A minibinder and its variants against an NTPase N-terminal domain protein

The starting design is a 90-residue minibinder that lays a four-stranded sheet and an adjoining loop against helices of its target, the NACHT-NTPase and P-loop NTPases N-terminal domain-containing protein. All structures and outcomes here are computed predictions, with no binding measurements behind them.

Target sequence, possibly one domain of the protein: MDPLSIIASTLAIVQAISMTYKAIQHLSGLPNEFREVNRNLPLVQSTLNLARDQLLGLPLDEPSKIAIQSVVSACKEKAKALQDIFDKVGKGVKSTKDRSLLDFYRNYLRPLGKAHRVENLMQGILRDLDALATNQLFKTATRSQMAQLKEAIDQLSQVESSVPDSDFDGPRTNLNQSISSGGTGYQSVNSGQDQKINSGGGKMFVAHSISFGAE

Starting design: DKAVYVIIMDDDFELLRFVVYNEYSDEVIGRILREVREVLRENGIELDKDIAKVMVFLERDGKTRDLFFQLESEKDLRDMLREIREGMNQ

Here is the predicted structure of the unmutated complex.
């Protein structure tokens, strides 16, 4: 359960989102919020790189490791959800050629809930990174970096969504209910950062296999 | 001061192994290949049927260059090693 490995995984996810956007950006009807999400990826990468570099240079006490791990785990979960949506939208168009890209995206989001709008996931990522930068965990964060994070969060709150709130007015389906009824080891994305270390894919402590190579 | 950080993940970006090598060399390239193959075998991942993901940080003199690879075939694995070697030489 190593914060550095979580940051590294999150950086990989962010790069995958960027690559996916480049593959789908030319598709007719791609909702504008996908472009707005892409515009924020360099800031996300920059902030995660600062966190990585800080952790590479510093031993942390156990309470600090747990605090950082909680925040970066929440960030990683949102990044995974975001990449899943980008990937599905890119693949969904090929399999449903008679549907508009917007219709596919709206239908895909409906069971997931409005918290899974791509602009909302990105805003959550930026909020997690702002929390990281603000809490003295990173001595090298600049006023400029923190101002950029707060500005990006505010700008995303103003993006007009292509998925209106009315799409989610049906039988009371939302992310919290969906995850609570079916999830293993996940709580809702709104419930907290510190109990979500158990991801669905790998073992939490595959990090015990961290090894050093020959010098 | 040089280091290579290698993060091996499954298709869902879940950590399988994290290794660090403290030099740039052809020996390190060979060790990365062996480590990746071992991790894939241990986790039942077959590149022709499954996907693995690898994040690599190349650190030199306090600066870090990030490389990300999606492995779907043996060719992707060979291409990854080539790109890491090229990155070491830049």
């Amino acid at each position: 359960m190593d914060p550095l490995s979580i940051i590294a995984s999150t950086l990989a996810i962010v790069q995958a989102i960027s690559m996916t956007y480049k593959a789908i950006q030319h598709l007719s009807g791609l909702p504008n919020e996908f472009r707005e999400v892409n515009r924020n990826l360099p800031l996300v990468q920059s902030t995660l790189n600062l966190a990585r570099d800080q952790l590479l240079g510093l031993p942390l006490d156990e309470p600090s490791k747990i605090a950082i791990q909680s925040v970066v785990s929440a960030c990683k979960e949102k990044a995974k959800a975001l990449q899943d949506i980008f990937d599905k939208v890119g693949k969904g168009v090929k399999s449903t050629k008679d549907r508009s890209l917007l219709d596919f995206y709206r239908n895909y989001l409906r069971p997931l809930g409005k918290a899974h709008r791509v602009e909302n996931l990105m805003q959550g990522i930026l909020r997690d990174l702002d929390a990281l930068a603000t809490n003295q965990l990173f001595k090298t964060a600049t006023r400029s970096q923190m101002a950029q994070l707060k500005e990006a969060i505010d700008q995303l709150s103003q993006v007009e969504s292509s998925v209106p709130d009315s799409d989610f007015d049906g039988p009371r389906t939302n992310l919290n209910q969906s995850i609570s009824s079916g999830g293993t080891g996940y709580q809702s994305v709104n419930s907290g950062q510190d109990q979500k270390i158990n991801s669905g894919g790998g073992k939490m402590f595959v990090a015990h296999s961290i090894s050093f190579g020959a010098e | 001061d040089k280091a290579v950080y290698v993060i091996i993940m499954d298709d869902d970006f879940e950590l399988l192994r994290f290794v660090v090598y403290n030099e740039y060399s052809d020996e390190v390239i060979g060790r990365i290949l062996r480590e990746v193959r071992e991790v894939l075998r241990e986790n039942g991942i077959e590149l022709d049927k499954d996907i693995a993901k690898v994040m690599v940080f190349l650190e030199r003199d306090g600066k870090t260059r990030d490389l990300f690879f999606q492995l779907e075939s043996e060719k992707d694995l060979r291409d990854m090693l080539r790109e890491i070697r090229e990155g070491m030489n830049q």

Binder residues Ile7, Met9, Phe18, Met55, Phe57 and Phe68 cover a largely nonpolar helical stretch of the target, from Leu4 to Met19. To one side, binder Tyr5 meets target Leu56, while binder Thr64 and Asp66 engage target Arg52. In the binder's loop, Phe13 nestles among target Ala12, Ile13, Ala16 and Gln83, and its neighbour Glu14 pairs with target Lys76 and Lys80. Each trial alters the parent, meaning the best binder so far, and is compared with it.

1. Changing aspartate 10 to asparagine makes the design rank far worse. Binder Asp10 lies in the loop and has no lasting contact with the target, yet the variant cannot be placed reliably. The carboxylate may help shape the loop, but the contacts do not explain the loss.

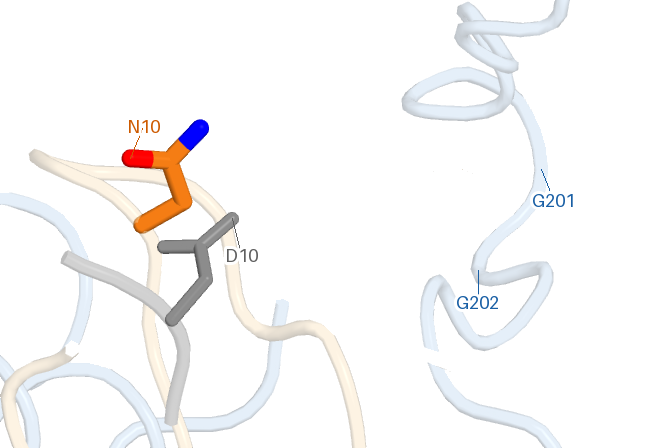
Aspartate 10 to asparagine, with the old side chain in gray, the new one in orange, and target Gly201 and Gly202 in blue. These views use one predicted model apiece and draw its polar contacts as dashes; the text counts only contacts that most of the models share.

2. With valine 19 to tyrosine, predicted affinity is much lower. Neither side chain at this second-strand position keeps contact with the target, although the binder shifts. Any cause is presumably indirect, such as a large ring disturbing the binder's own packing.

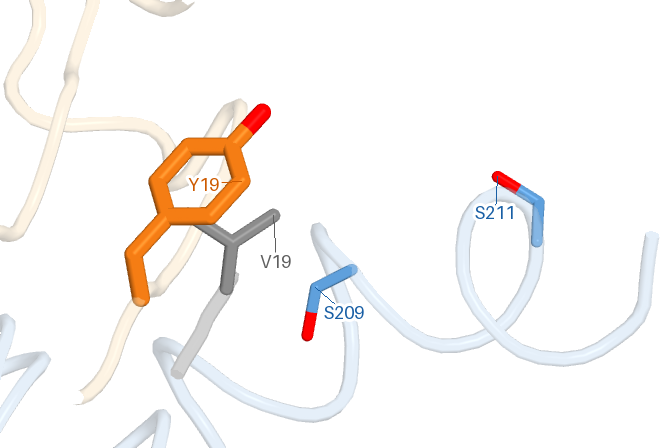
Valine 19 to tyrosine, shown with target Ser209 and Ser211.

3. This trial combines glutamate 14 to aspartate, arginine 17 to lysine, aspartate 66 to lysine and phenylalanine 68 to aspartate, and it ranks worse. The binder docks differently. Its Asp14 keeps the salt bridge to target Lys76 but not to Lys80, and its position 17 stays out of contact. Binder Lys66 gives up target Arg52 for a hydrogen bond to Thr20 and a salt bridge to Asp87. Where binder Phe68 covered target Ala12, Gln15, Ala16 and Met19, the new aspartate pairs with target Lys91 but sits near the like charge of Asp87. The new ion pairs seem a poor trade for the old contacts, though no single substitution can be blamed.

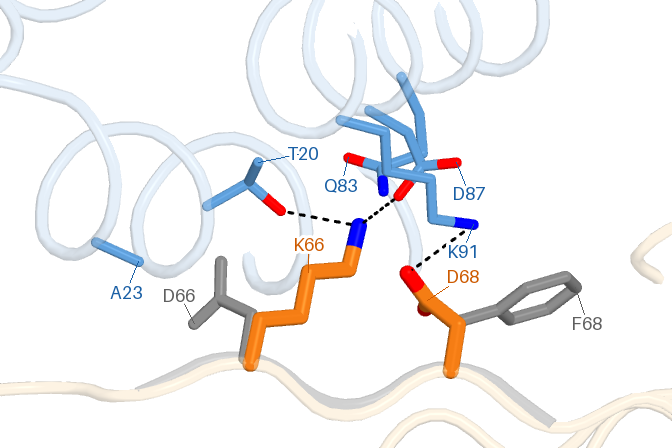
Aspartate 66 to lysine and phenylalanine 68 to aspartate, with the old binder laid onto the new pose beside target Thr20, Asp87 and Lys91.

4. Phenylalanine 13 to methionine, valine 20 to histidine, tyrosine 21 to threonine and aspartate 66 to glutamate together rank far worse. No dependable binding arrangement emerges. In the parent, Phe13 fills the patch around target Ile13 and Asp66 pairs with target Arg52, whereas binder Val20 and Tyr21 make no steady contact. Either loss of the ring or a disturbed second strand could be responsible, and the trial cannot separate the substitutions.

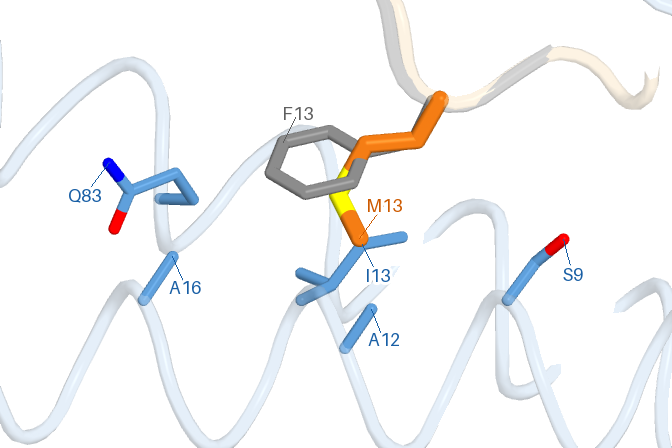
Phenylalanine 13 to methionine, laid onto the parent's pose among target Ser9, Ala12, Ile13, Ala16 and Gln83.

5. Predicted affinity falls sharply with phenylalanine 57 to isoleucine. From the binder's third strand, Phe57 reaches target Ala8, Leu11 and Arg52, while the variant finds no convincing seat. Isoleucine is also hydrophobic, so the site probably depends on the reach and flat face of the ring.

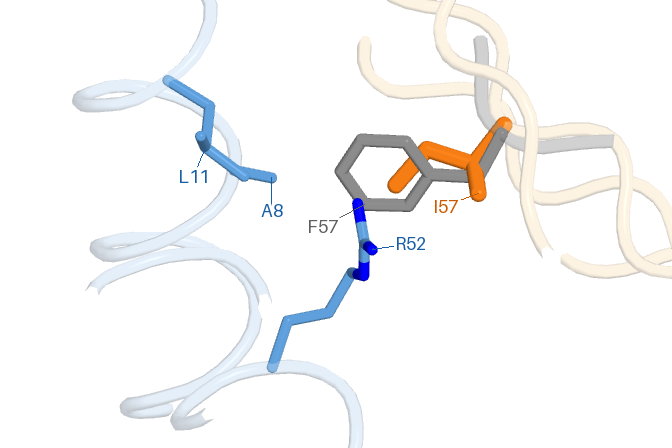
Phenylalanine 57 to isoleucine, superimposed on the parent's pose with target Ala8, Leu11 and Arg52.

6. Threonine 64 to valine ranks better, and the variant becomes the parent. Both side chains rest against target Arg52 from the fourth strand. The binder shifts, and its Phe18 loses touch with target Ser5. Valine has a methyl where threonine has a hydroxyl, but its partner is unchanged, so the gain may reflect the overall adjustment more than a local preference.

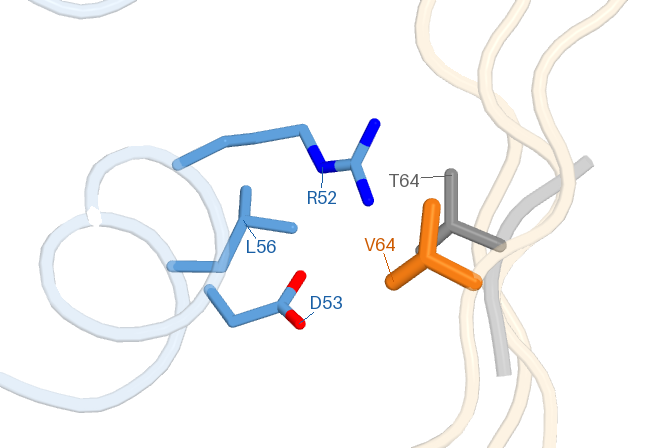
Threonine 64 to valine, beside target Arg52, Asp53 and Leu56.

7. The substitution of phenylalanine 68 to serine ranks far worse. In this parent the fourth-strand ring lies over target Ala12 and Gln15. Serine offers a hydrogen bond to that glutamine but gives up the packing, and the binder moves. A surface hydrogen bond must compete with water, and probably cannot repay the loss of buried nonpolar area.

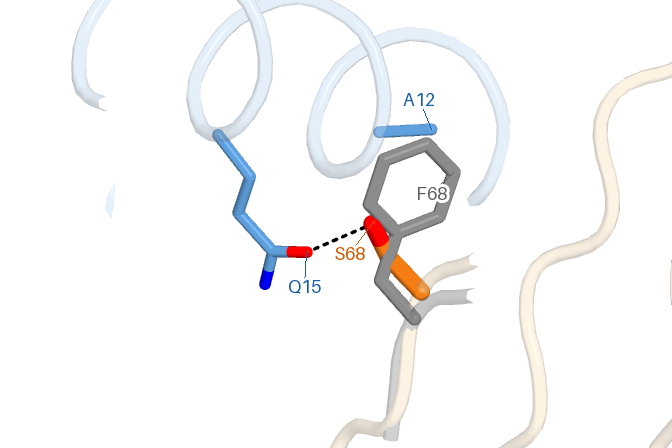
Phenylalanine 68 to serine, with target Ala12 and Gln15.

8. For phenylalanine 57 to glutamate, predicted affinity is far lower. The parent's ring contacts target Ala8, Leu11 and Arg52, and without it the binder's placement becomes uncertain. Glutamate could in principle pair with the arginine, but it would also bring charge against two nonpolar side chains. Taken with the isoleucine result, this suggests a need for a broad hydrophobic surface.

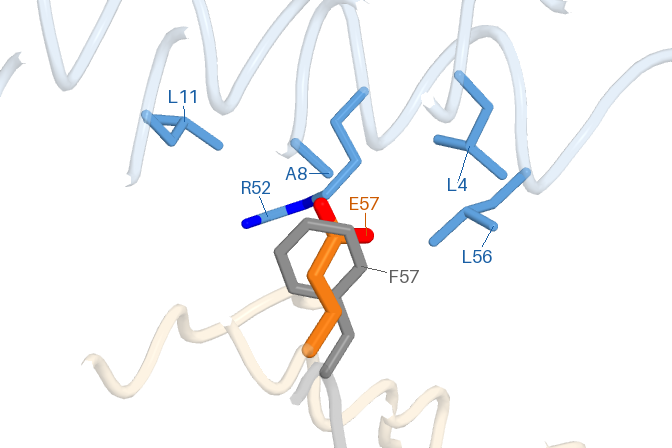
Phenylalanine 57 to glutamate, laid onto the parent's pose near target Leu4, Ala8, Leu11, Arg52 and Leu56.

9. Phenylalanine 18 to methionine gives higher predicted affinity and is carried forward. In the parent, this second-strand residue touches target Leu4 and Ile210 and shares a backbone hydrogen bond with target Ser211. Methionine instead lies against target Leu4 and Ser5. As the binder resettles, its Asp12 loses a backbone hydrogen bond to target Lys80. The flexible side chain may fit the start of the target helix more easily, enough to offset those losses.

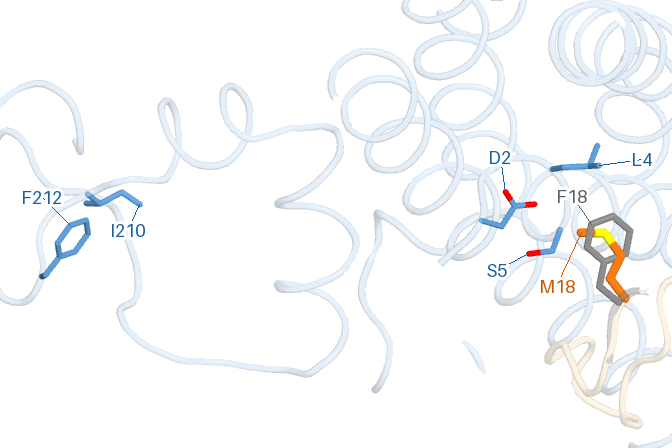
Phenylalanine 18 to methionine, with target Asp2, Leu4, Ser5, Ile210 and Phe212.

10. Returning valine 64 to threonine leaves the ranking about the same, so the parent keeps valine. The binder shifts, but either residue leans on target Arg52. The advantage of valine in trial 6 therefore appears to depend on the rest of the design.

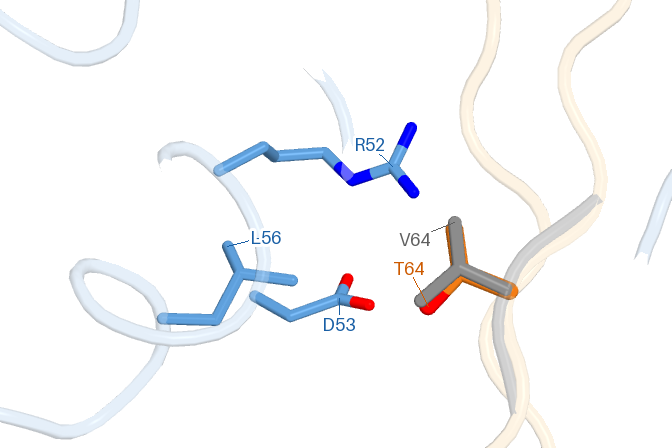
Valine 64 to threonine, with the old binder laid onto the new pose beside target Arg52, Asp53 and Leu56.

11. Methionine 9 to leucine makes little difference to predicted affinity and is not retained. From the first strand, methionine touches target Ser9 and Ala12, whereas leucine reaches only the serine. In the shifted complex, binder Phe13 gains a backbone hydrogen bond to target Ser9, which may balance the lost packing.

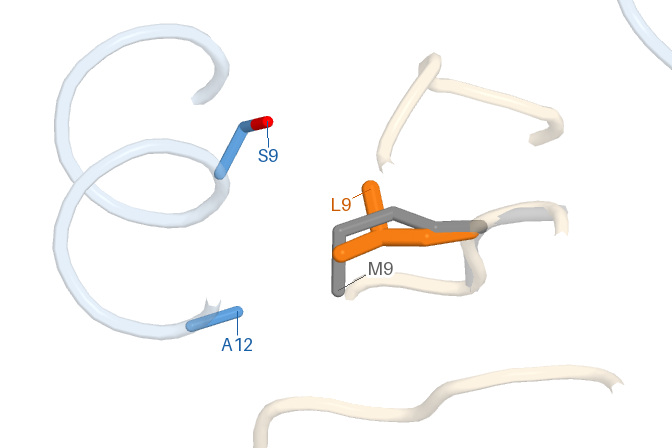
Methionine 9 to leucine, with the old binder superimposed on the new pose near target Ser9 and Ala12.

12. A variant carrying isoleucine 7 to phenylalanine, glutamate 59 to valine, valine 64 to threonine and glutamine 70 to isoleucine ranks better and becomes the parent. On the binder's first strand, Ile7 meets only target Ala8, while Phe7 spreads across target Leu4, Ser5 and Ala8. Binder positions 59 and 70, previously out of contact, now graze target Leu56 and Met19 respectively, and binder Thr64 stays on target Arg52. The binder shifts, its Leu15 and Met18 giving up their packing at the start of the target helix. The new ring takes over that surface and is a plausible source of the gain, but its contribution is not isolated.

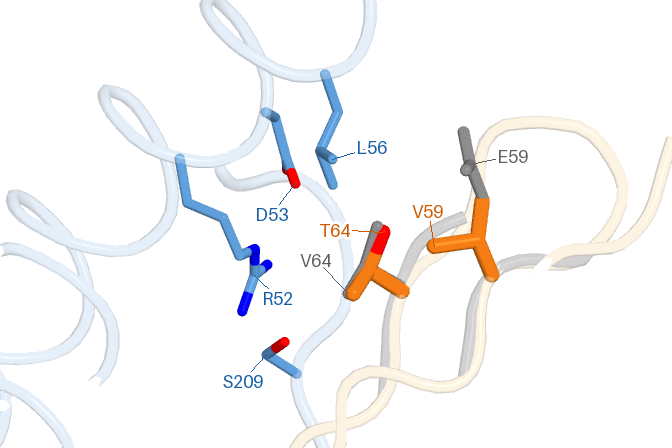
Valine 64 to threonine and glutamate 59 to valine, with the old binder laid onto the new pose near target Arg52, Asp53, Leu56 and Ser209.

13. After aspartate 66 to histidine, the ranking is essentially level and the parent stands. The fourth-strand salt bridge to target Arg52 gives way to hydrogen bonds with target Gln15 and Arg52, plus packing against target Leu11 and Gln45. With the accompanying shift, binder Thr64 reaches target Leu56, while binder Phe13 loses its backbone bond to target Lys76. The two sets of interactions appear to be of similar worth.

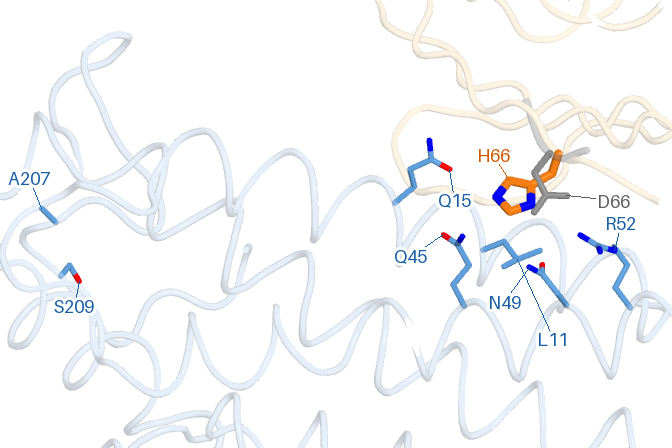
Aspartate 66 to histidine, among target Leu11, Gln15, Gln45, Asn49 and Arg52.

14. Phenylalanine 13 to isoleucine lowers predicted affinity greatly. The parent's loop residue fits against target Ala12, Ile13, Ala16 and Gln83, and its backbone bonds to target Ser9 and Lys76. Isoleucine holds none of these contacts. The binder moves, and its Glu14 parts from target Lys76, although its Thr64 gains a hydrogen bond to target Asp53. A shorter, beta-branched side chain seems unable to anchor the loop.

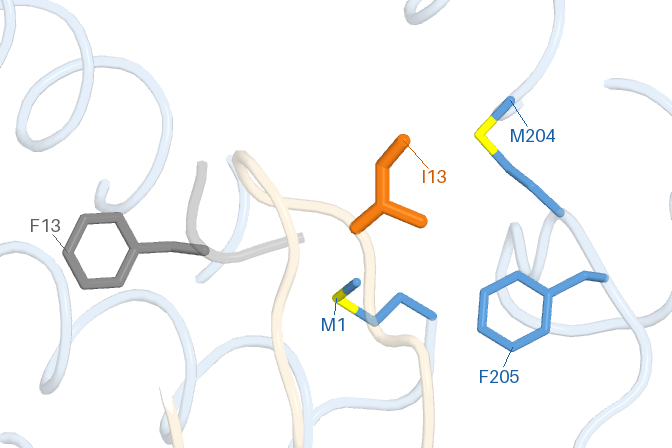
Phenylalanine 13 to isoleucine, with the old binder laid onto the new pose and target Met1, Met204 and Phe205 drawn.

15. Made together, phenylalanine 13 to leucine, methionine 18 to glycine, aspartate 79 to histidine and glutamate 83 to aspartate rank worse. Binder Leu13 retains target Ala12 and Ile13, but loses Ala16, Gln83 and the backbone hydrogen bonds. Glycine removes a faint contact with target Ser5. On the binder's second helix, His79 newly meets target His208, and Asp83 brushes target Ser209. The binder shifts, so that its Thr64 bonds to target Asp53, while its Met9 leaves target Ser9 and its Glu14 leaves target Lys76. Leucine may be only a partial stand-in for the ring, though the other substitutions could share the cost.

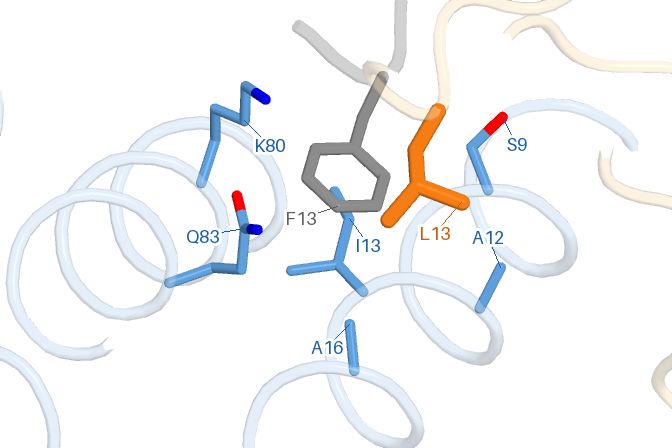
Phenylalanine 13 to leucine, with target Ser9, Ala12, Ile13, Ala16, Lys80 and Gln83.

The best design overall is that of trial 12, which ranks far better than the start and has a confidently predicted interface. It differs from the start by isoleucine 7 to phenylalanine, phenylalanine 18 to methionine, glutamate 59 to valine and glutamine 70 to isoleucine. Position 64 is threonine again.

Final design: DKAVYVFIMDDDFELLRMVVYNEYSDEVIGRILREVREVLRENGIELDKDIAKVMVFLVRDGKTRDLFFILESEKDLRDMLREIREGMNQ

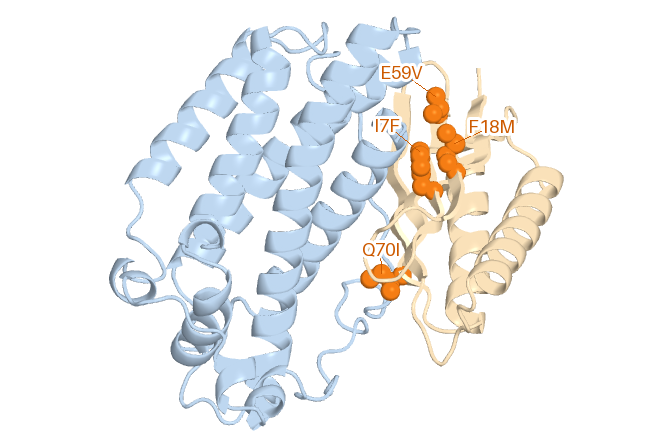
The final complex, with the target in pale blue, the binder in pale orange and the side chains that differ from the start as orange spheres.

The predictions favor a binder that covers the target's helix from Leu4 to Ala16 with large nonpolar side chains, probably because its small alanines leave room for rings to lie close. Phenylalanine is preferred over every replacement tried at binder positions 13, 57 and 68. Binder Phe7, Met9 and Met55 complete this surface, although the support for Phe7 comes from a combined trial and leucine serves about as well at position 9. Methionine is favored over phenylalanine at binder position 18.

The polar margin is more forgiving in the predictions. Target Arg52 accepts threonine or valine at binder position 64, and aspartate or histidine at 66, while binder Glu14 supplies a charge partner for target Lys76. The changes to avoid are small, charged or beta-branched residues in place of the three key rings, even when they offer a new polar bond. Asparagine at binder position 10 and tyrosine at 19 are also strongly disfavored, so a residue with no steady target contact is not necessarily free to change.